# Antibody recognition of a bacterial retroviral aspartyl protease

The target was a bacterial retroviral aspartyl protease: MGTFHVKFTIRNPANPERSLHLEGLVDSGAHFTQVPMTLLEQIGLIPFGTRRVQYADGTVISKPVASAEIQIGDEVTPTVILCGGPSDLILLGAFTLEGLNLGVDPVRKTLVPLIAPQA

Starting Fv, numbered sequentially along each chain: VH: QVQLVQSGGGVVQPRRSLRLSCAASGFTFSDNDMHWVRQAPGKGLEWVAVILRSGGNAYYADSVKGRFTVSRDNSKNTLYLQMNSLRAEDTSVYYCARVEPLPTDNGDSTYALGTWGQGTLVTVSS VL: QPVLTQPPSASGSPGQRVTISCSGSSSSIGIGPVNWYQQLPGTAPKLLIYSDNKRPSGVPDRFSGSKSGTSASLAISGLQSEDEAVYYCAALDLSRAGLPVFGGGTKLTVL

In silico complex, binder last:
């Protein structure tokens, strides 16, 4: 199981000039993309609810969530962002990567295009 | 017992100003983000503004940016809408509404406008 | 182009089932919760459905909501004369900073 970092852009489409260029950790265990709240505030994102999340030690907490646009390369997707605290990692989650048509190659430590199975 | 009681409406000439008030009771006002939503006569609902519970962040619809200012006084449990440079198209019933965290699955929550004031008519006539 | 599109009207007879659609996009209905509001004549809106398909306390179970992809639906079964109202869908609009947006409303007439 490999982890690696990927550069991405996060933006609020209403304020495209205030996008952020970030580096996020790709970890196969993360469902939600997570960004510290202080960074999300710079681009004006507002939480719309909370989600319970479980850490590896078994603790469960509720975190705010907001919607944002994420871009990697030529792929862009609207996605749900977990609003992290100041010490939380920037994570790229499975929900966002699937919206970008990207999968994870954990051996090569890279993102790969998703090829959807056909019946 | 949860209530939002509105005041401050009326008839006003174009390019004039008006301030609406929304007095809250029956809940801890400082725990809730607050919205303004308006409805022109015979028309649908239009979102106007939100102010977050701390009072430090406010966001506006494009149709009112630069003319309207939302504010709150948590010590008085009151939400305000200052409307400047009023236009005929601002004629509407104005509602204040409280954001409520409502339970979903697995202890998650979502926000919705769960409590509404009674509405205040503002008429801008030339 | 409106962010959320609803039919302007709907009708049904007492006891029947009516559905009201709400069409959005991957940047609205597709990314966040859909709420429904009922506005009876001369009154403030009332939250009817939240988070796509959940009912607040006090809303009868003959009201139901659903979402599929970028579209949402409100269904009313066992239609009653007091259901005559305007129904609004609401969602977040990512193109407007994730701020809320309402559909144009559907005026339901009970025949």
């Amino acid at each position: 199981m490999g982890t690696f970092h990927v550069k991405f852009t996060i933006r609020n489409p209403a304020n495209p000039e205030r996008s952020l260029h970030l580096e996020g950790l790709v970890d196969s265990g993360a469902h939600f993309t997570q960004v510290p709240m202080t960074l999300l505030e710079q681009i004006g994102l507002i939480p719309f609810g909370t989600r319970r999340v479980q850490y590896a030690d078994g603790t469960v907490i509720s975190k705010p969530v907001a919607s944002a646009e994420i871009q990697i390369g030529d792929e862009v997707t609207p996605t749900v962002i977990l609003c992290g605290g100041p010490s939380d990692l920037i994570l790229l989650g499975a929900f966002t990567l699937e919206g970008l048509n990207l999968g994870v190659d954990p051996v090569r430590k890279t993102l790969v295009p998703l090829i959807a199975p056909q019946a | 017992q949860v209530q939002l009681v509105q005041s401050g409406g009326g008839v006003v000439q174009p390019r004039r100003s008006l301030r609406l008030s929304c007095a809250a009771s029956g809940f801890t006002f400082s725990d809730n983000d607050m919205h303004w939503v308006r409805q022109a006569p015979g028309k649908g609902l239009e979102w106007v503004a939100v102010i977050l519970r701390s009072g430090g962040n406010a966001y506006y619809a494009d149709s009112v940016k630069g003319r309207f200012t939302v504010s709150r006084d948590n010590s008085k449990n009151t939400l305000y809408l200052q409307m400047n440079s009023l236009r005929a198209e601002d004629t509407s019933v104005y509602y204040c509404a409280r954001v409520e965290p409502l339970p979903t699955d697995n202890g998650d929550s979502t926000y919705a406008l769960g409590t509404w004031g009674q509405g205040t008519l503002v008429t801008v006539s030339s | 182009q409106p962010v959320l599109t609803q039919p302007p009207s709907a009708s049904g007879s007492p006891g029947q089932r009516v559905t009201i659609s709400c069409s959005g996009s991957s940047s609205s209905i597709g990314i966040g919760p859909v709420n429904w509001y009922q506005q009876l004549p001369g009154t403030a809106p009332k939250l009817l459905i939240y988070s796509d398909n959940k009912r607040p306390s006090g809303v009868p179970d003959r009201f139901s909501g659903s979402k599929s992809g970028t579209s949402a639906s409100l269904a009313i079964s066992g239609l009653q004369s007091e259901d005559e109202a305007v129904y609004y869908c609401a969602a977040l609009d990512l193109s407007r900073a994730g701020l809320p947006v309402f559909g144009g409303g559907t005026k339901l007439t009970v025949l």

All structures and binding effects were computed predictions, not measurements.

## 1. Heavy-chain p.Tyr59Ala/p.Gly107Tyr

Tyr59 in CDR-H2 rested against target Ile46, while Gly107 in CDR-H3 grazed target Arg52 and Ser62. The paired substitutions were evaluated for binding, and the prediction was strongly unfavorable against the starting baseline. No reliable pose emerged, and the two effects could not be separated.

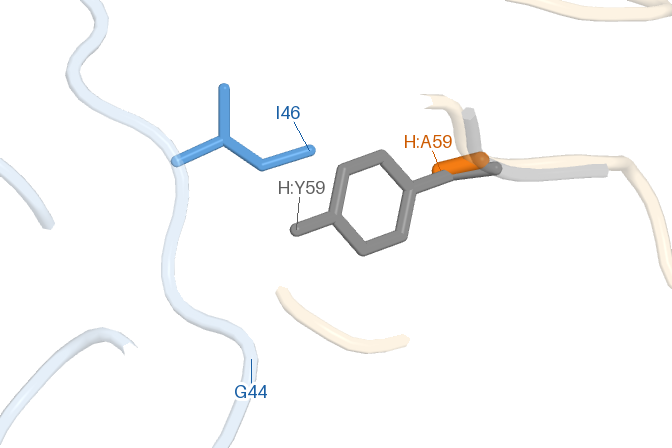
Heavy-chain p.Tyr59Ala overlaid on the earlier pose, with the old side chain gray, the new orange, and target Gly44 and Ile46 blue. Throughout, dashed lines are the polar contacts of just the one model drawn; only those that persist from model to model count as bonds in the text.

## 2. Heavy-chain p.Gly107Asn

This design changed only the glycine beside target Arg52 and Ser62. With asparagine there, the target was predicted to find the antibody a looser partner, and the baseline stood. The complex could not be placed confidently; the loop may have needed glycine's small size or backbone freedom.

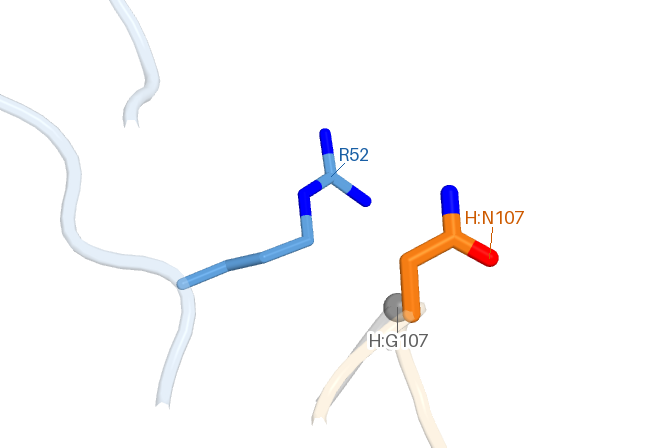
Heavy-chain p.Gly107Asn with target Arg52.

## 3. Light-chain p.Leu94Gln

Leu94 in CDR-L3 lay against target Pro13, Ser67, Ala68 and Pro78. Modelling suggested that glutamine scarcely affected recognition, so leucine stayed. Gln94 only brushed target Pro13 and Ala14, and light-chain Ile31 lost its packing against target Pro78 and Thr79. These nonpolar contacts apparently contributed little.

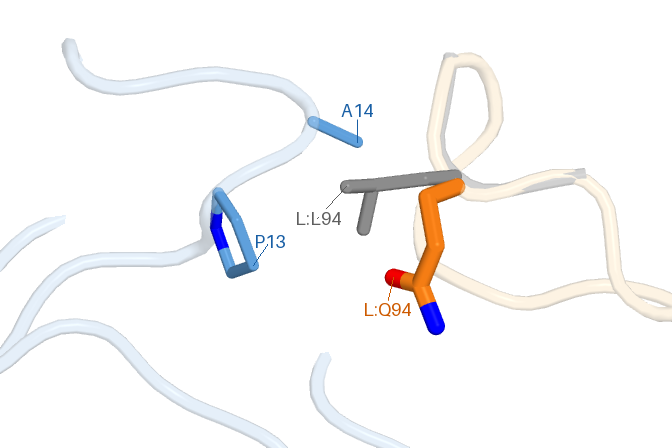
Light-chain p.Leu94Gln with target Pro13 and Ala14, the old binder overlaid on the new pose.

## 4. Heavy-chain p.Tyr111Glu

Tyr111 in CDR-H3 covered target Pro47, Phe48 and Gly49 and shared a backbone hydrogen bond with Phe48. The computed effect of glutamate was highly unfavorable for binding, and it was discarded. No dependable pose remained. A charged side chain, costly to strip of water, probably could not replace a ring on this nonpolar surface.

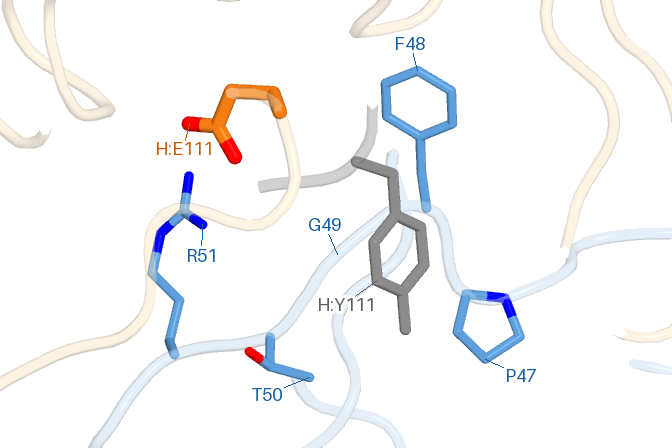
Heavy-chain p.Tyr111Glu with target Pro47 through Arg51.

## 5. Heavy-chain p.Leu52Phe

Leu52 in CDR-H2 just reached target Ile46. Phenylalanine was a predicted winner for binding and entered the baseline. The pose shifted: Phe52 packed against target Glu41 and Ile46, and heavy-chain Ser54 and Asn57 hydrogen-bonded to that glutamate. Heavy-chain Tyr59 lost its packing with target Ile46, as did light-chain Ile31 with target Pro78 and Thr79. The larger ring plausibly seated CDR-H2 better against the target's helix and adjoining loop.

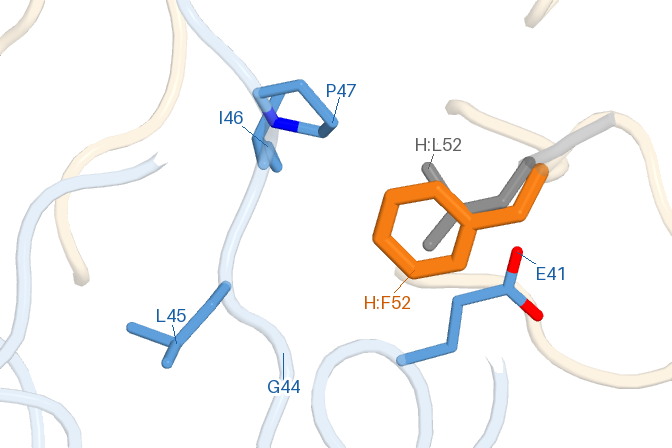
Heavy-chain p.Leu52Phe with target Glu41 and Gly44 through Pro47, the old binder overlaid on the new pose.

## 6. Light-chain p.Leu94Met

Leu94 now only skimmed target Ala14. Methionine left predicted affinity about the same and was not retained. It lightly touched target Pro13 and Ala14, as glutamine had, suggesting a tolerant, peripheral position.

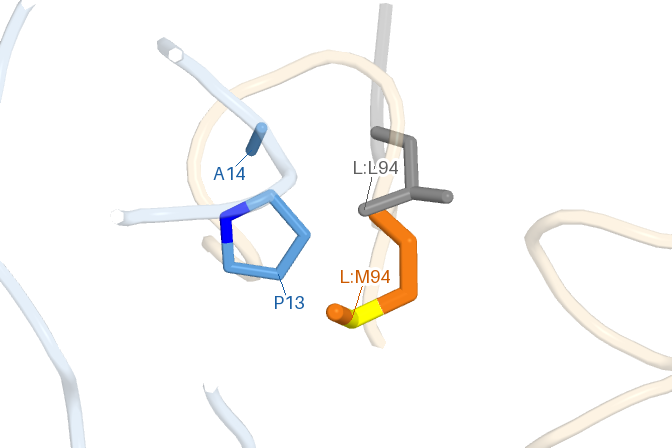
Light-chain p.Leu94Met with target Pro13 and Ala14.

## 7. Heavy-chain p.Ser109Thr

Ser109 in CDR-H3 hydrogen-bonded to target Thr50 through both backbone and hydroxyl. When threonine was evaluated, the computed verdict was strongly unfavorable, and serine stayed. The Thr50 bonds survived and CDR-L3 gained contacts, although heavy-chain Asn57 lost its hydrogen bond to target Glu41. The contacts did not readily explain so large a penalty; the added methyl may have strained the loop.

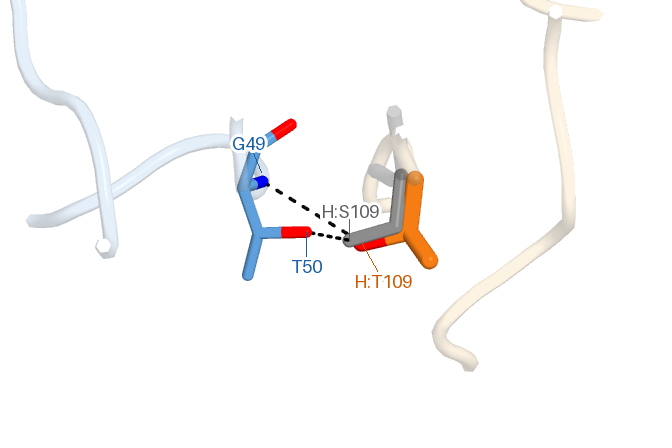
Heavy-chain p.Ser109Thr with target Gly49 and Thr50.

## 8. Light-chain p.Ile29Phe/p.Leu99Val

Ile29 in CDR-L1 had no persistent target contact, and Leu99 in CDR-L3 grazed target Ile46. With both substitutions, the antibody was expected to be a tighter partner and became the baseline. Neither new residue gained contacts, but target Ile46 now packed against heavy-chain Val50 and shared a backbone hydrogen bond with light-chain Ala97. The benefit seemed indirect and could not be assigned to either substitution.

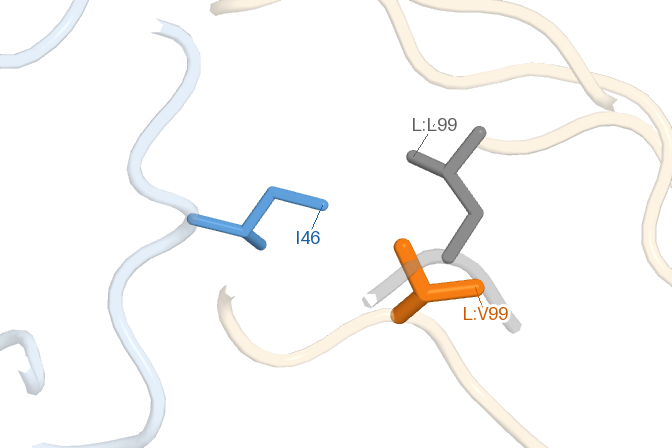
Light-chain p.Leu99Val with target Ile46.

## 9. Heavy-chain p.Gly107Leu

Gly107 still lay lightly against target Arg52 and Ser62. Modelling suggested that leucine severely hindered recognition, so glycine remained. Leu107 packed against target Arg52, and heavy-chain Asp108 gained a salt bridge to target Arg51. However, the backbones of heavy-chain Asn106 and Ser109 each lost a hydrogen bond, to target Arg52 and Thr50 respectively. Loop geometry probably mattered more than added contacts, consistent with the earlier replacements here.

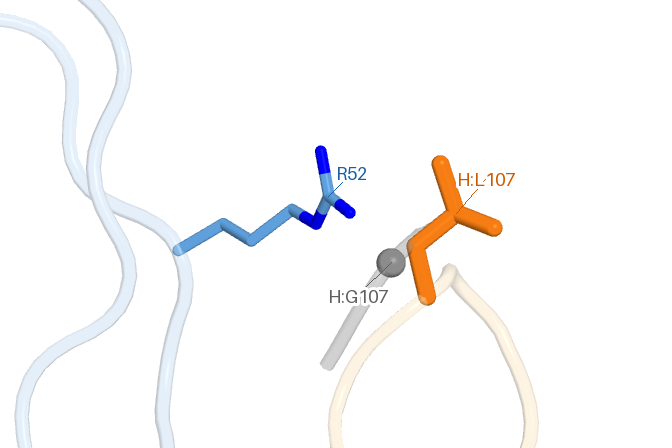
Heavy-chain p.Gly107Leu with target Arg52.

## 10. Heavy-chain p.Asn106Gln/light-chain p.Ala97Trp

Asn106 in CDR-H3 hydrogen-bonded through its backbone to target Arg52. Ala97 in CDR-L3 met target Leu45 and bonded to the Ile46 backbone. The pair was a predicted loser for binding and was dropped. Gln106 kept its bond, but Trp97 made only glancing contacts, and heavy-chain Val50 lost its packing with target Ile46. Tryptophan's bulk was a plausible cause, though it was not tested alone.

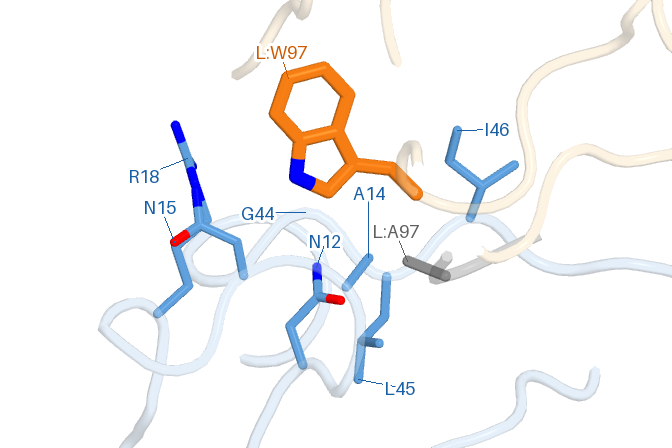
Light-chain p.Ala97Trp with target residues including Asn12, Ala14, Gly44, Leu45 and Ile46.

## 11. Heavy-chain p.Phe52Trp/p.Ser54Ile

In CDR-H2, Phe52 spanned target Glu41 and Gly44 through Pro47, while Ser54 hydrogen-bonded to Glu41. The substitutions compromised predicted affinity and were not kept. In a shifted pose, Trp52 met target Met37, Ile46 and Pro47, while Ile54 lacked a hydroxyl to offer Glu41. Heavy-chain Asn57 found new contacts, but heavy-chain Val50 and Tyr59 lost packing. Either the larger ring or the missing hydroxyl could have been responsible.

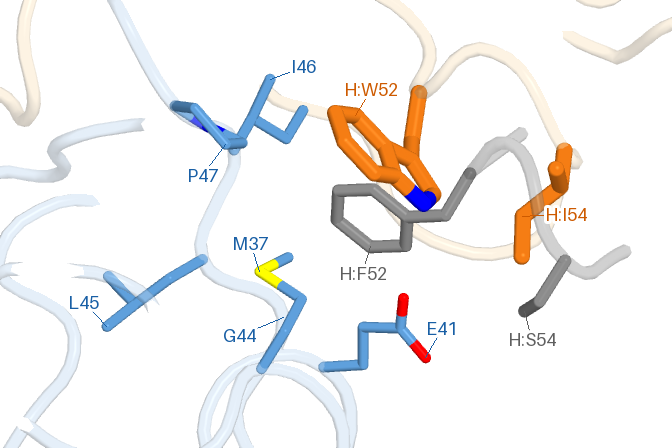
Heavy-chain p.Phe52Trp/p.Ser54Ile with target Met37, Glu41 and Gly44 through Pro47.

## 12. Light-chain p.Gly32Pro

Gly32 in CDR-L1 made no lasting target contact. Proline was evaluated for binding, and the prediction was favorable, establishing a new baseline. Pro32 also lacked steady contact, but light-chain Phe29 now settled against target Ser67 and Ala68, while heavy-chain Thr110 lost a hydrogen bond to the target Phe48 backbone. Proline restricts the backbone and may have held CDR-L1 in a useful shape.

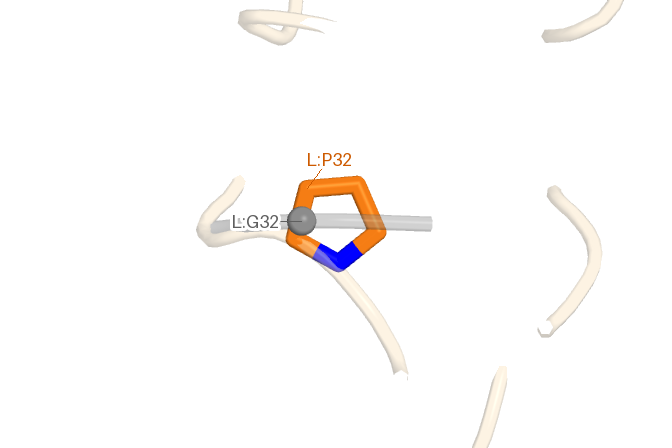
Light-chain p.Gly32Pro, with no target residue near enough to draw.

## 13. Heavy-chain p.Asp33Leu

Asp33 in CDR-H1 sat near the like charge of target Glu41. The computed effect of leucine was roughly neutral for binding, and the baseline stood. Leu33 brushed target Ile46 and Pro47, while heavy-chain Ser54 lost its bond to target Glu41, perhaps cancelling any relief from repulsion.

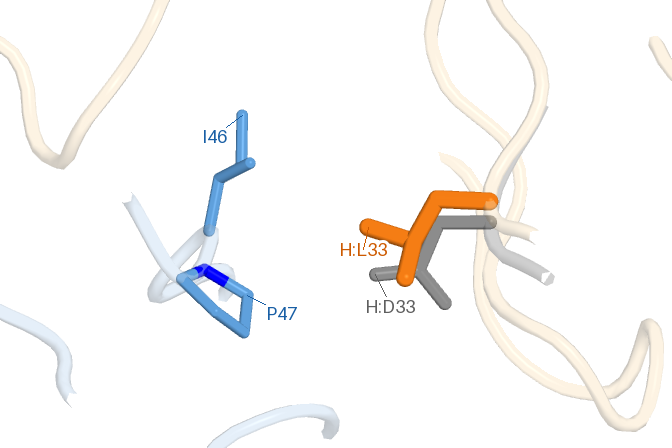
Heavy-chain p.Asp33Leu with target Ile46 and Pro47.

## 14. Heavy-chain p.Asn106Asp/p.Thr110Ser

In CDR-H3, the Asn106 backbone bonded to target Arg52, and Thr110 skimmed target Phe48 and Gly49. This pair was predicted to lose heavily in binding and was rejected. Both positions kept their contacts, yet light-chain Phe29 lost its packing against target Ser67 and Ala68. Local contacts did not explain the decline, and neither substitution was isolated.

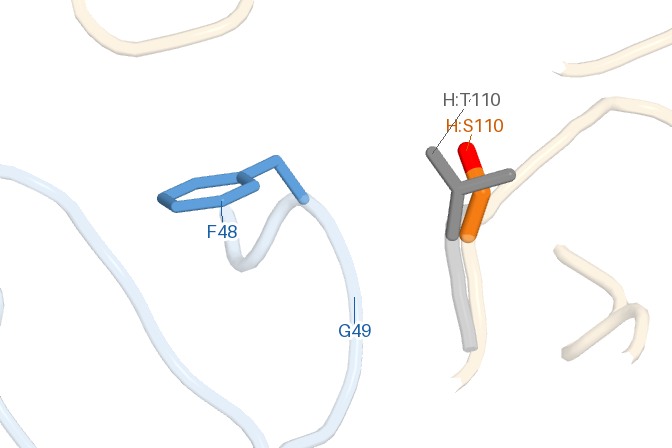
Heavy-chain p.Thr110Ser with target Phe48 and Gly49.

## The final design and the target's preferences

Design 12 was the best, predicted to be far better than the start. It carried heavy-chain p.Leu52Phe and light-chain p.Ile29Phe/p.Gly32Pro/p.Leu99Val.

Final sequence: VH: QVQLVQSGGGVVQPRRSLRLSCAASGFTFSDNDMHWVRQAPGKGLEWVAVIFRSGGNAYYADSVKGRFTVSRDNSKNTLYLQMNSLRAEDTSVYYCARVEPLPTDNGDSTYALGTWGQGTLVTVSS VL: QPVLTQPPSASGSPGQRVTISCSGSSSSFGIPPVNWYQQLPGTAPKLLIYSDNKRPSGVPDRFSGSKSGTSASLAISGLQSEDEAVYYCAALDLSRAGVPVFGGGTKLTVL

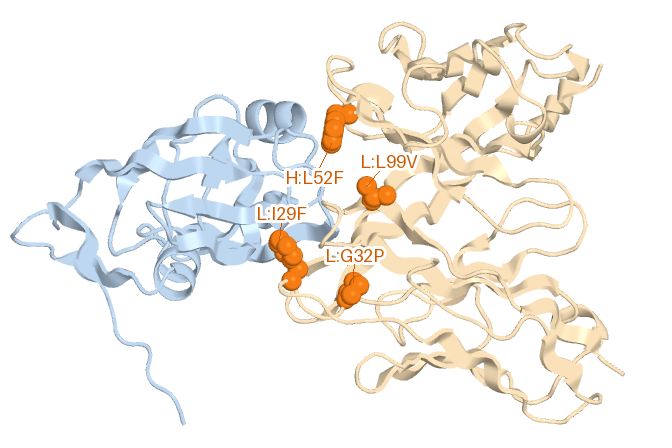
The final complex, with the target pale blue, the binder pale orange and substituted side chains as orange spheres.

Along target Pro47 through Arg52, the predictions favored the original heavy-chain CDR-H3: aromatic Tyr111 on the nonpolar patch, glycine at 107, unbranched Ser109, and hydrogen bonds from Asn106 and Asp108. Around target Glu41 and Ile46, they favored heavy-chain Phe52, accompanied by hydrogen-bonding Ser54 and Tyr59. In the light chain, they favored small Ala97 against the target backbone, Phe29 together with Val99, and a rigid Pro32.

Light-chain position 94 and heavy-chain position 33 tolerated the replacements tried. The predictions argued against a side chain at heavy-chain 107, branching at 109 or negative charge at 111 and, less certainly because the substitutions were paired, against tryptophan at heavy-chain 52 or light-chain 97.